Changes to a nanobody against a STAS/SEC14 domain protein

The target is a STAS/SEC14 domain-containing protein from a Verrucomicrobiota bacterium.

Target sequence: MSAILEQHPDRLLLLRLAGELKKSEFDAVQAEFVQKIAGSGPVKLLVLLENFTGWERSEAWGDTDFFFEHRNDFLKIAVVGNPSWGAQVLAFTGAGLRKGPVQMFPETGEAEARAWLAE

Starting nanobody, numbered sequentially rather than by an antibody scheme: QVQLVESGGGLVQPGGSLRLSCAASGITYDFYVMGWYRQAPGKQRELVARSSIGNMKTYADSVKGRFTISRDNDKSTVYLQMNSLKPEDTAVYYCNIILYSSIDFGTEDSWGQGTQVTVSS

Co-folded model of the target and the binder:
Amino acid sequence: MSAILEQHPDRLLLLRLAGELKKSEFDAVQAEFVQKIAGSGPVKLLVLLENFTGWERSEAWGDTDFFFEHRNDFLKIAVVGNPSWGAQVLAFTGAGLRKGPVQMFPETGEAEARAWLAE
Amino acid sequence: QVQLVESGGGLVQPGGSLRLSCAASGITYDFYVMGWYRQAPGKQRELVARSSIGNMKTYADSVKGRFTISRDNDKSTVYLQMNSLKPEDTAVYYCNIILYSSIDFGTEDSWGQGTQVTVSS
């Protein structure tokens, strides 16, 4: 699966993105978020990029606005992965448009990302 | 520095159409997002439409179905086609760009000077 959502203690939500992110699998993550998490207060998001190769080429992405619709549900977003994807993932998550910060960490920086989220 | 040049504003009757253009120059970053915001007198600036990575688009609910954002990446230009205009659409429309650094993962934003759209009844 290219996208897996995990709920963790202390208002932490973990999103694992692997390989090529497929629109259908991201839509399933959105549905899970809405069903289980939305409306229960803001969360901290940890995004893990695991051999990430980008987004599926699909015109259906044109109607994807998940991060904008839920822009106030995320206190902080940390992204851990290959730095070469950083700018694109920051754009995807709406950095600069959201109230809460988005920060990129290198592949070896998960511990630092978790510490930053706890601040 | 990034410069944004807006055009296409003006005065129209209700039900009319306008097309806004915003050309960006001086972009030195690999990735950027462009969009349109508007501000009516006495109100806060609000998002109208945004064109993002992967041809992803976001619209304010008040303009869905009437406005269309499009982007010409070769010209670093974003367009806003505004159809079925209403008096409530009267505002200064601002072009915005957000630049994403692949070096330090910082963001920069820049704003156009604004273009007036007036829908008079």

All structures and binding effects described here were computed, and none was measured.

In trial 1, the Y100R/S101R/S102G variant had a far weaker predicted hold on the target than its parent, the starting design. In the binder's CDR3, Y100 had lain against target A87, L90, A91 and A95 and hydrogen bonded to the A95 backbone, while the serines only grazed A87. The variant could not be placed reliably. Trading an aromatic ring for a charge on such a nonpolar patch was a plausible cause.

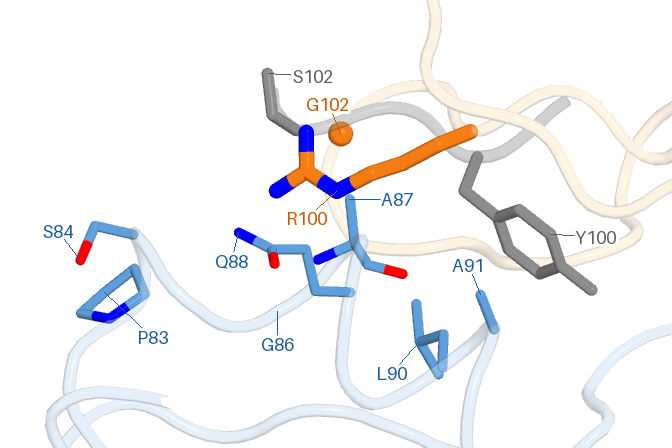
Y100R and S102G laid onto the parent's pose near target G86, A87, L90 and A91, with old side chains gray, new ones orange and target residues blue. Here and below, any dashes link polar atoms that lie close in one sampled model; a bond that most other predictions lack is treated as absent in the text.

In trial 2, Y29F/G54L/D109S gave a better predicted binder than the parent. The glycine in CDR2 had only brushed target W61, whereas L54 nestled against target W55, W61 and F92, an aromatic cluster well suited to leucine. Binder positions 29 and 109 made no lasting contact before or after. Binder K57 and T58 gained hydrogen bonds to target T64, and S102 gained one to the target's A87 backbone, though binder F105 lost target L90. The leucine seemed the likeliest contributor but was not tested alone. This variant became the parent.

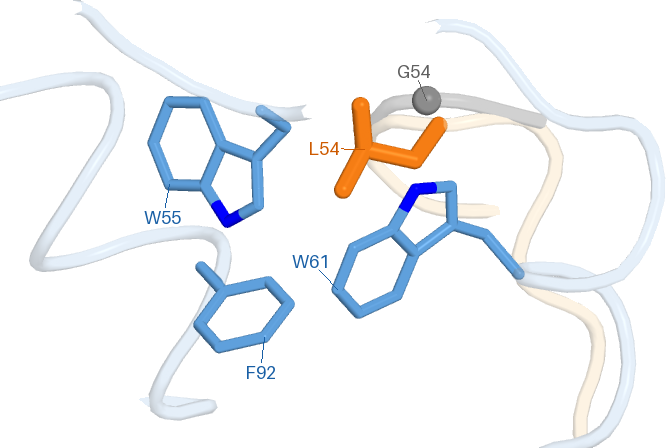
G54L beside target W55, W61 and F92.

As a result of R50I/I53R/S102L in trial 3, predicted affinity fell sharply. In CDR2, R50 had rested on target L97, and I53 on target W55, Q88 and F92. No dependable pose emerged. Arginine at 53 would bring charge to the aromatic cluster, and leucine at 102 lacks the hydroxyl available for bonding to the target's A87 backbone, so several causes were possible.

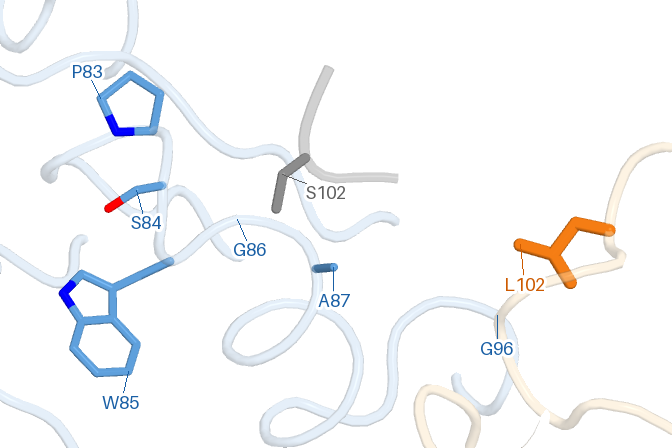
S102L laid onto the parent's pose near target S84, G86 and A87.

With D30S/T58V/S102R in trial 4, the modelled hold was much weaker, and the binder's position was uncertain. D30 in CDR1 had hardly reached target A87, but binder T58 had hydrogen bonded to target T64 and leaned on F68. Valine keeps threonine's shape without its hydroxyl, and arginine at 102 may have been too long to sit near the target backbone.

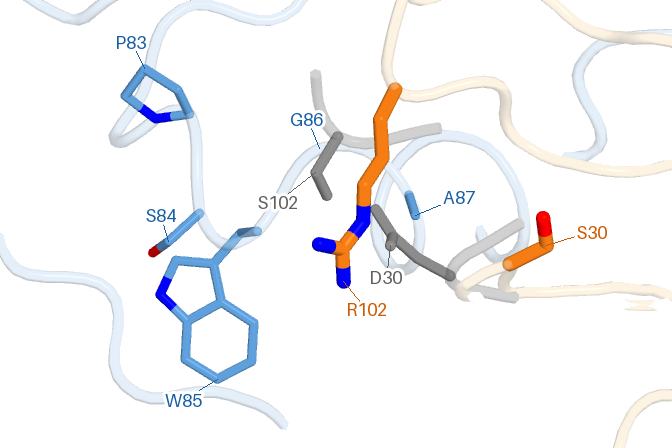
S102R and D30S laid onto the parent's pose near target P83, S84 and A87.

The F31D/G106R variant of trial 5 was predicted to bind better than the parent. F31 in CDR1 had packed against target Q88, while D31 only skimmed A87 and Q88. Position 106 in CDR3 had no steady contact with either residue in place. Binder T58 picked up target D65, but the hydrogen bonds from K57 and T58 to target T64 disappeared, as did the contact of binder I53 with target W55. These contacts did not explain the gain. Both changes were carried forward.

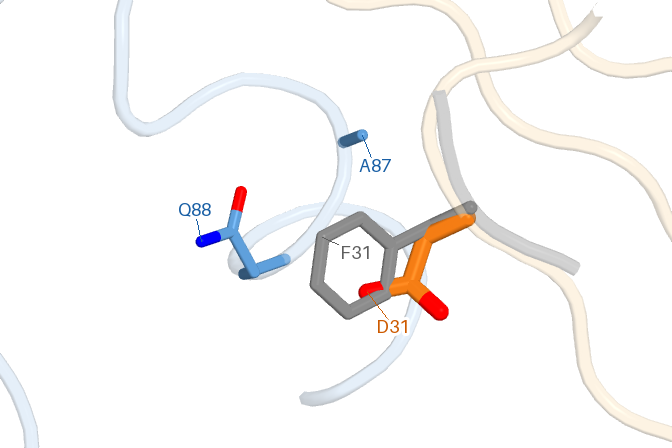
F31D beside target A87 and Q88.

Trial 6 introduced R50T/N55Q/I98M, and computed affinity dropped steeply. Binder R50 and the CDR3 residue I98 had both met target L97, with I98 also covering G96, while binder N55 had only grazed target G62. No trustworthy pose was found. Shortening one side chain and making the other more flexible may have loosened their shared grip on that target loop.

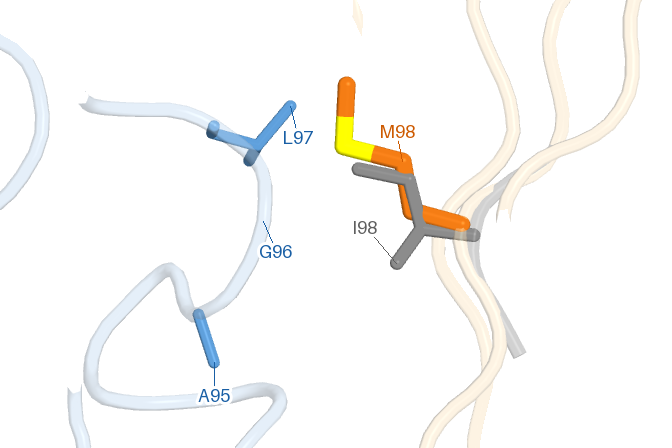
I98M laid onto the parent's pose near target A95, G96 and L97.

In the M56I/T58P variant of trial 7, the expected hold was far weaker, with no convincing placement. Binder M56 had reached target W61, T64 and F92, and T58 had hydrogen bonded to target D65 while touching F68. Isoleucine is shorter and stiffer than methionine, and proline removes a hydroxyl and restricts the backbone. Either could have disturbed this edge of CDR2.

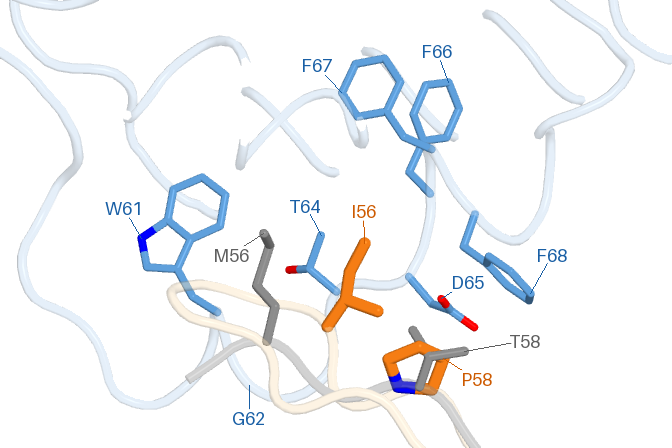
M56I and T58P laid onto the parent's pose near target W61, T64, D65 and F68.

Trial 8, V33Y/L54S/F105I, produced a much worse predicted binder than the parent. The binder's F105 in CDR3 had covered target P83, G86 and M104, and V33 in CDR1 had sat just within reach of target A91. The complex could not be modelled with confidence. Serine at 54 and isoleucine at 105 both offered less nonpolar surface, and tyrosine at 33 may have lacked room.

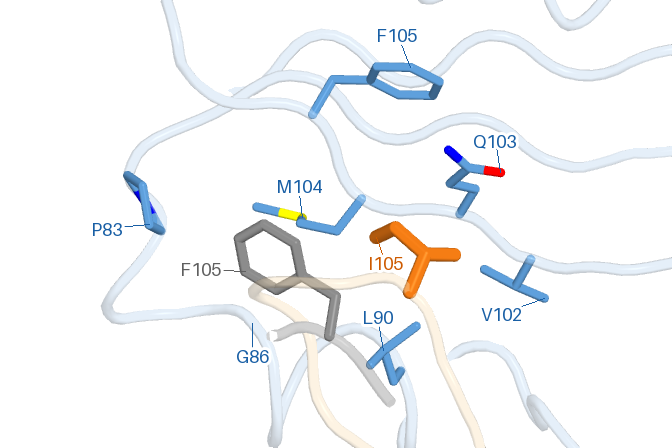
Binder F105I laid onto the parent's pose near target P83, G86 and M104.

Following I53V/K57H/Y100L in trial 9, predicted affinity decreased greatly, and no reliable pose remained. Binder I53 had touched target Q88, A91 and F92, and K57 had formed a backbone-to-backbone hydrogen bond with target G62, which histidine could in principle keep. Leucine at 100 stayed hydrophobic but had neither the ring nor the hydroxyl, suggesting that hydrophobicity alone might not suffice there.

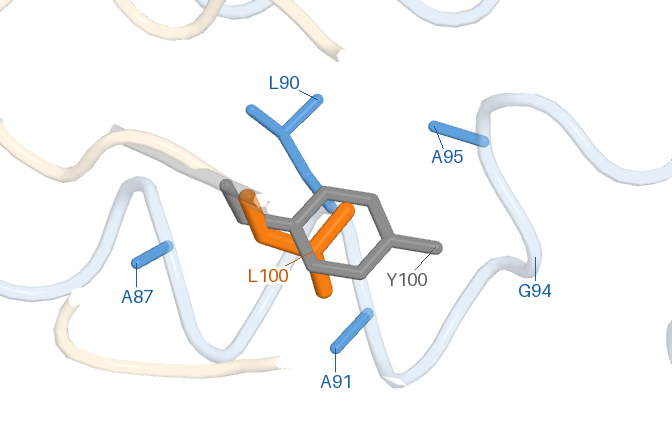
Y100L laid onto the parent's pose near target A87, L90, A91 and A95.

With R50I/I53T/L54R in trial 10, the binder's computed hold was far weaker and its pose unresolved. Binder I53 and L54 had together covered target W55, W61 and F92 along with Q88 and A91. Making one polar and the other charged probably spoiled that hydrophobic fit, although the contact between binder R50 and target L97 was also at stake.

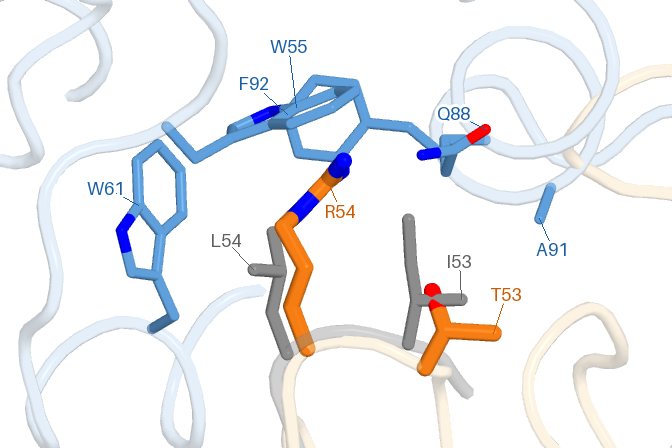
L54R and I53T laid onto the parent's pose near target W55, W61 and F92.

The S52D/Y100S/S101N variant of trial 11 was expected to bind much worse than the parent. It adopted a different pose. In CDR2, S52 had grazed target A91, whereas D52 packed against target Q88 and hydrogen bonded to it. Binder S100 touched target G86 and A87 and bonded to the A87 backbone, but no longer reached L90, A91 or A95, and N101 lost the serine's faint contacts. The new polar bonds apparently did not replace the tyrosine's broad coverage.

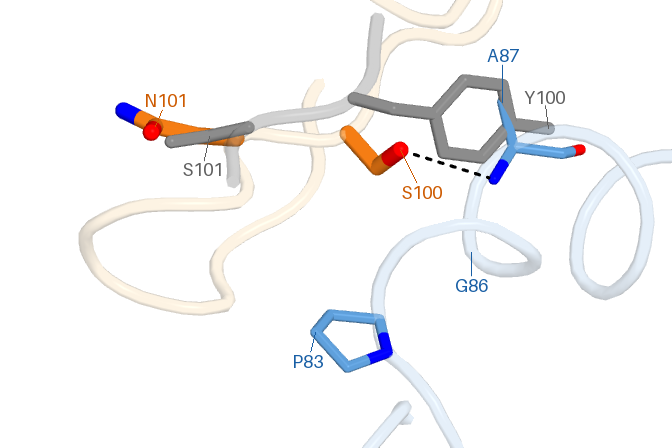
Y100S and S101N near target P83, G86 and A87, with the parent laid onto the new pose.

As a result of L54R/I98V in trial 12, modelled affinity fell a long way, and the binder had no credible placement. Arginine again replaced the leucine facing target W55, W61 and F92, while valine shortened the side chain resting on target G96 and L97. Arginine can stack on aromatic rings, but nothing here suggested that it could stand in for leucine.

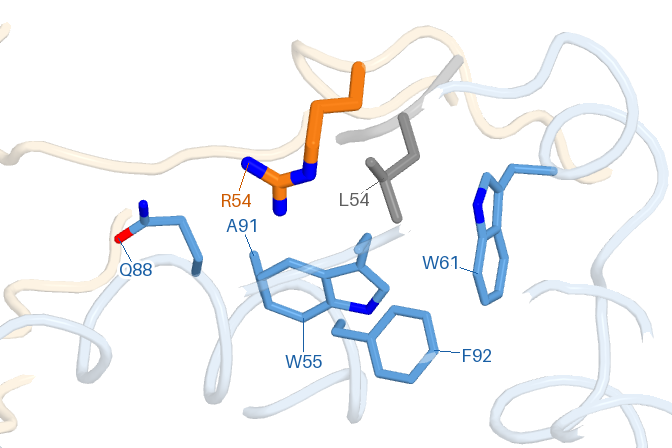
L54R laid onto the parent's pose near target W55, W61 and F92.

In trial 13, S52N/Y100G left the predicted hold far weaker, again without a firm pose. Binder S52 had made only glancing contact with target A91. Glycine at 100 removed the whole side chain that had spanned target A87 to A95 and probably made CDR3 more flexible, so it was the stronger suspect.

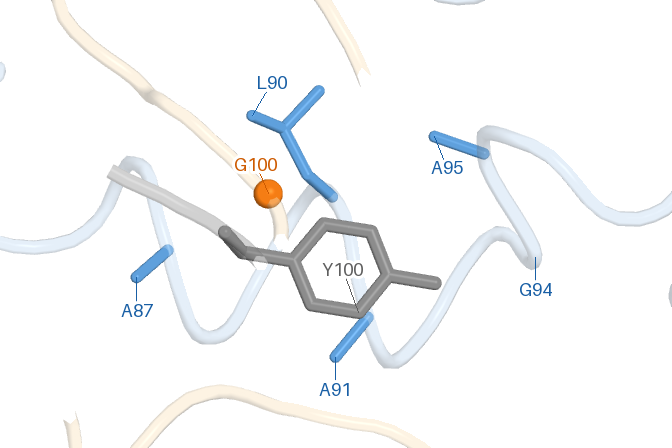
Y100G laid onto the parent's pose near target A87, L90, A91 and A95.

Trial 14, D30P/I98L/S101Y, gave a far poorer predicted binder than the parent. Binder D30 and S101 had been marginal contacts near target A87, and leucine at 98 only moved the branch of the side chain facing target G96 and L97. Even so, no clear pose was obtained. The old contacts could not distinguish a poor leucine fit from proline strain or tyrosine crowding.

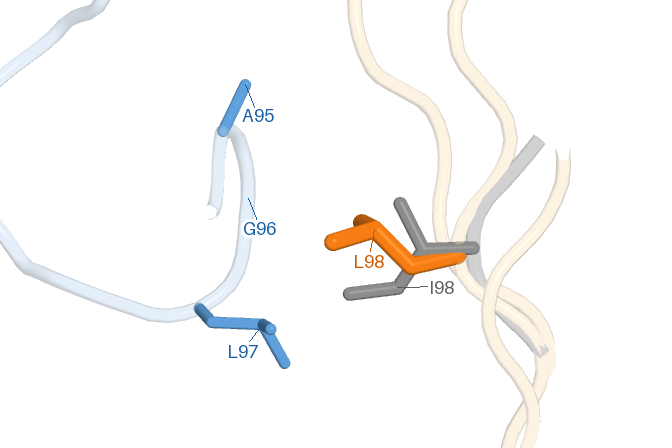
I98L laid onto the parent's pose near target A95, G96 and L97.

After L54I/S102Y in trial 15, computed affinity dropped heavily, and the pose was uncertain. Isoleucine kept the hydrophobicity facing target W55, W61 and F92 but changed the shape. Tyrosine put a large ring where serine had bonded to the target's A87 backbone. Crowding at 102 would also fit the earlier leucine and arginine variants, though a strict shape requirement at 54 remained possible.

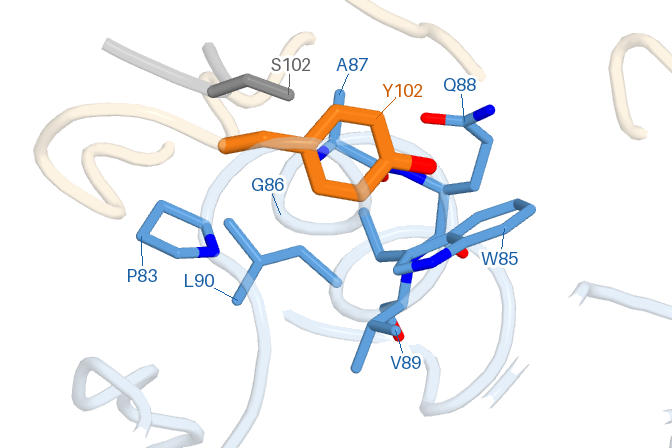
S102Y laid onto the parent's pose near target P83, G86 and A87.

In the D31F/T58H/S102N variant of trial 16, the predicted hold was stronger. Binder N102 kept the bond to the target's A87 backbone, added bonds to the S84 and G86 backbone and packed against S84. A compact amide suits such exposed backbone near the start of a helix. The restored binder F31 covered target A87, Q88 and A91, while H58 kept target F68 but gave up D65. Binder I53 regained target W55, K57 moved its backbone bond from target G62 to T64, and binder F105 reached the target's own F105. The credit could not be divided among the changes, and all were kept in the new parent.

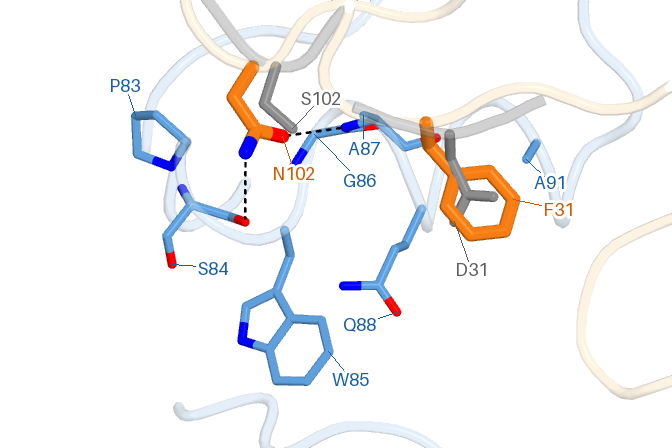
S102N and D31F beside target S84, G86, A87, Q88 and A91.

The D30E/Y100R/N102D variant of trial 17 was modelled as a much worse binder than the parent. The pose shifted: binder R100 only brushed target A87, and E30 and D102 made no steady contact. Aspartate cannot donate hydrogen bonds as asparagine does, which may explain the lost bonds to the target backbone. Binder S52 gained a bond to the target's A91 backbone and H58 reached target F67 and L97, but F31 lost target A87 and A91, and framework L47 lost target F68.

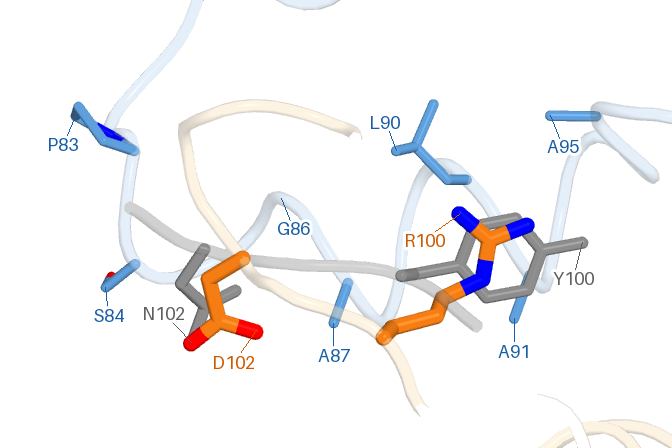
Y100R and N102D near target S84, G86, A87, L90 and A95.

As a result of I98Q/Y100V/T107L in trial 18, expected affinity decreased sharply. Binder Q98 lost target L97 and only skimmed A95 and G96. Binder V100 kept target A87 and L90 but lost A91, A95 and the backbone bond. In CDR3, L107 added target L90 to the threonine's A95 contact, and binder V33 met target A91. However, binder F31 lost target A87, and N102 lost its bonds to target S84 and G86. Partial filling by neighbours apparently could not compensate.

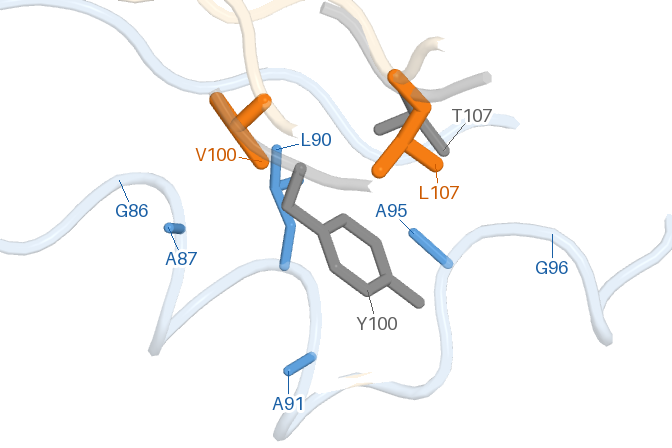
Y100V and T107L near target A87, L90, A91 and A95.

With D30S/Y100T in trial 19, the predicted hold was far weaker. Like valine, binder T100 kept target A87 and L90 but not A91 or A95, and its hydroxyl made no bond to the A95 backbone. Binder F31 also lost target A91, and binder F105 lost target F105. Since D30S gave up only a faint touch on target A87, this trial pointed most directly to the tyrosine.

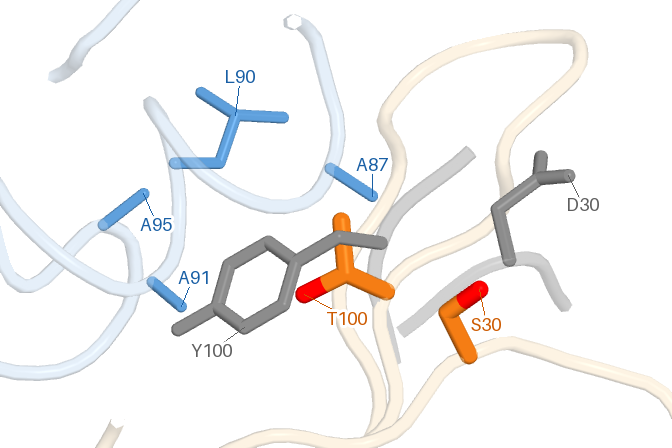
Y100T and D30S near target A87, L90, A91 and A95.

The best design was that of trial 16, which differed from the start by Y29F/G54L/T58H/S102N/G106R/D109S. It was predicted to bind far better than the start, with a confidently modelled interface.

Final sequence: QVQLVESGGGLVQPGGSLRLSCAASGITFDFYVMGWYRQAPGKQRELVARSSILNMKHYADSVKGRFTISRDNDKSTVYLQMNSLKPEDTAVYYCNIILYSNIDFRTESSWGQGTQVTVSS

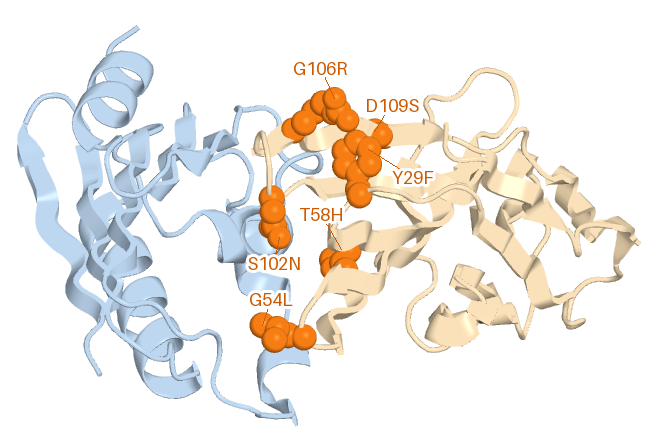
The final complex, with the target pale blue, the binder pale orange and side chains that differ from the start as orange spheres.

The predictions favored a largely hydrophobic interface supported by hydrogen bonds to the target backbone, although every inference came from combined changes. The clearest preference was for tyrosine at binder position 100, covering target A87, L90 and A91 and bonding to A95. Every variant that replaced it, whether with a small, aliphatic or charged residue, was predicted to bind far worse. Target W55, W61 and F92 favored nonpolar partners, supplied by binder I53, L54 and M56. The target backbone from S84 to A87 favored a compact, neutral hydrogen bond donor at 102, with asparagine in the best design.

The favored designs also kept binder R50 and I98 against target L97, and binder F105 against target P83, G86 and M104. Binder L47 and H58 covered target F68, and T107 covered target A95. Position 31 tolerated aspartate or phenylalanine, and 58 threonine or histidine, while 29, 106 and 109 changed without making steady contact. The predictions argued against shrinking Y100, putting polar or charged residues at 53 and 54, placing bulk or charge at 102, and assuming that similar aliphatic residues are interchangeable at 53, 54, 56 or 98.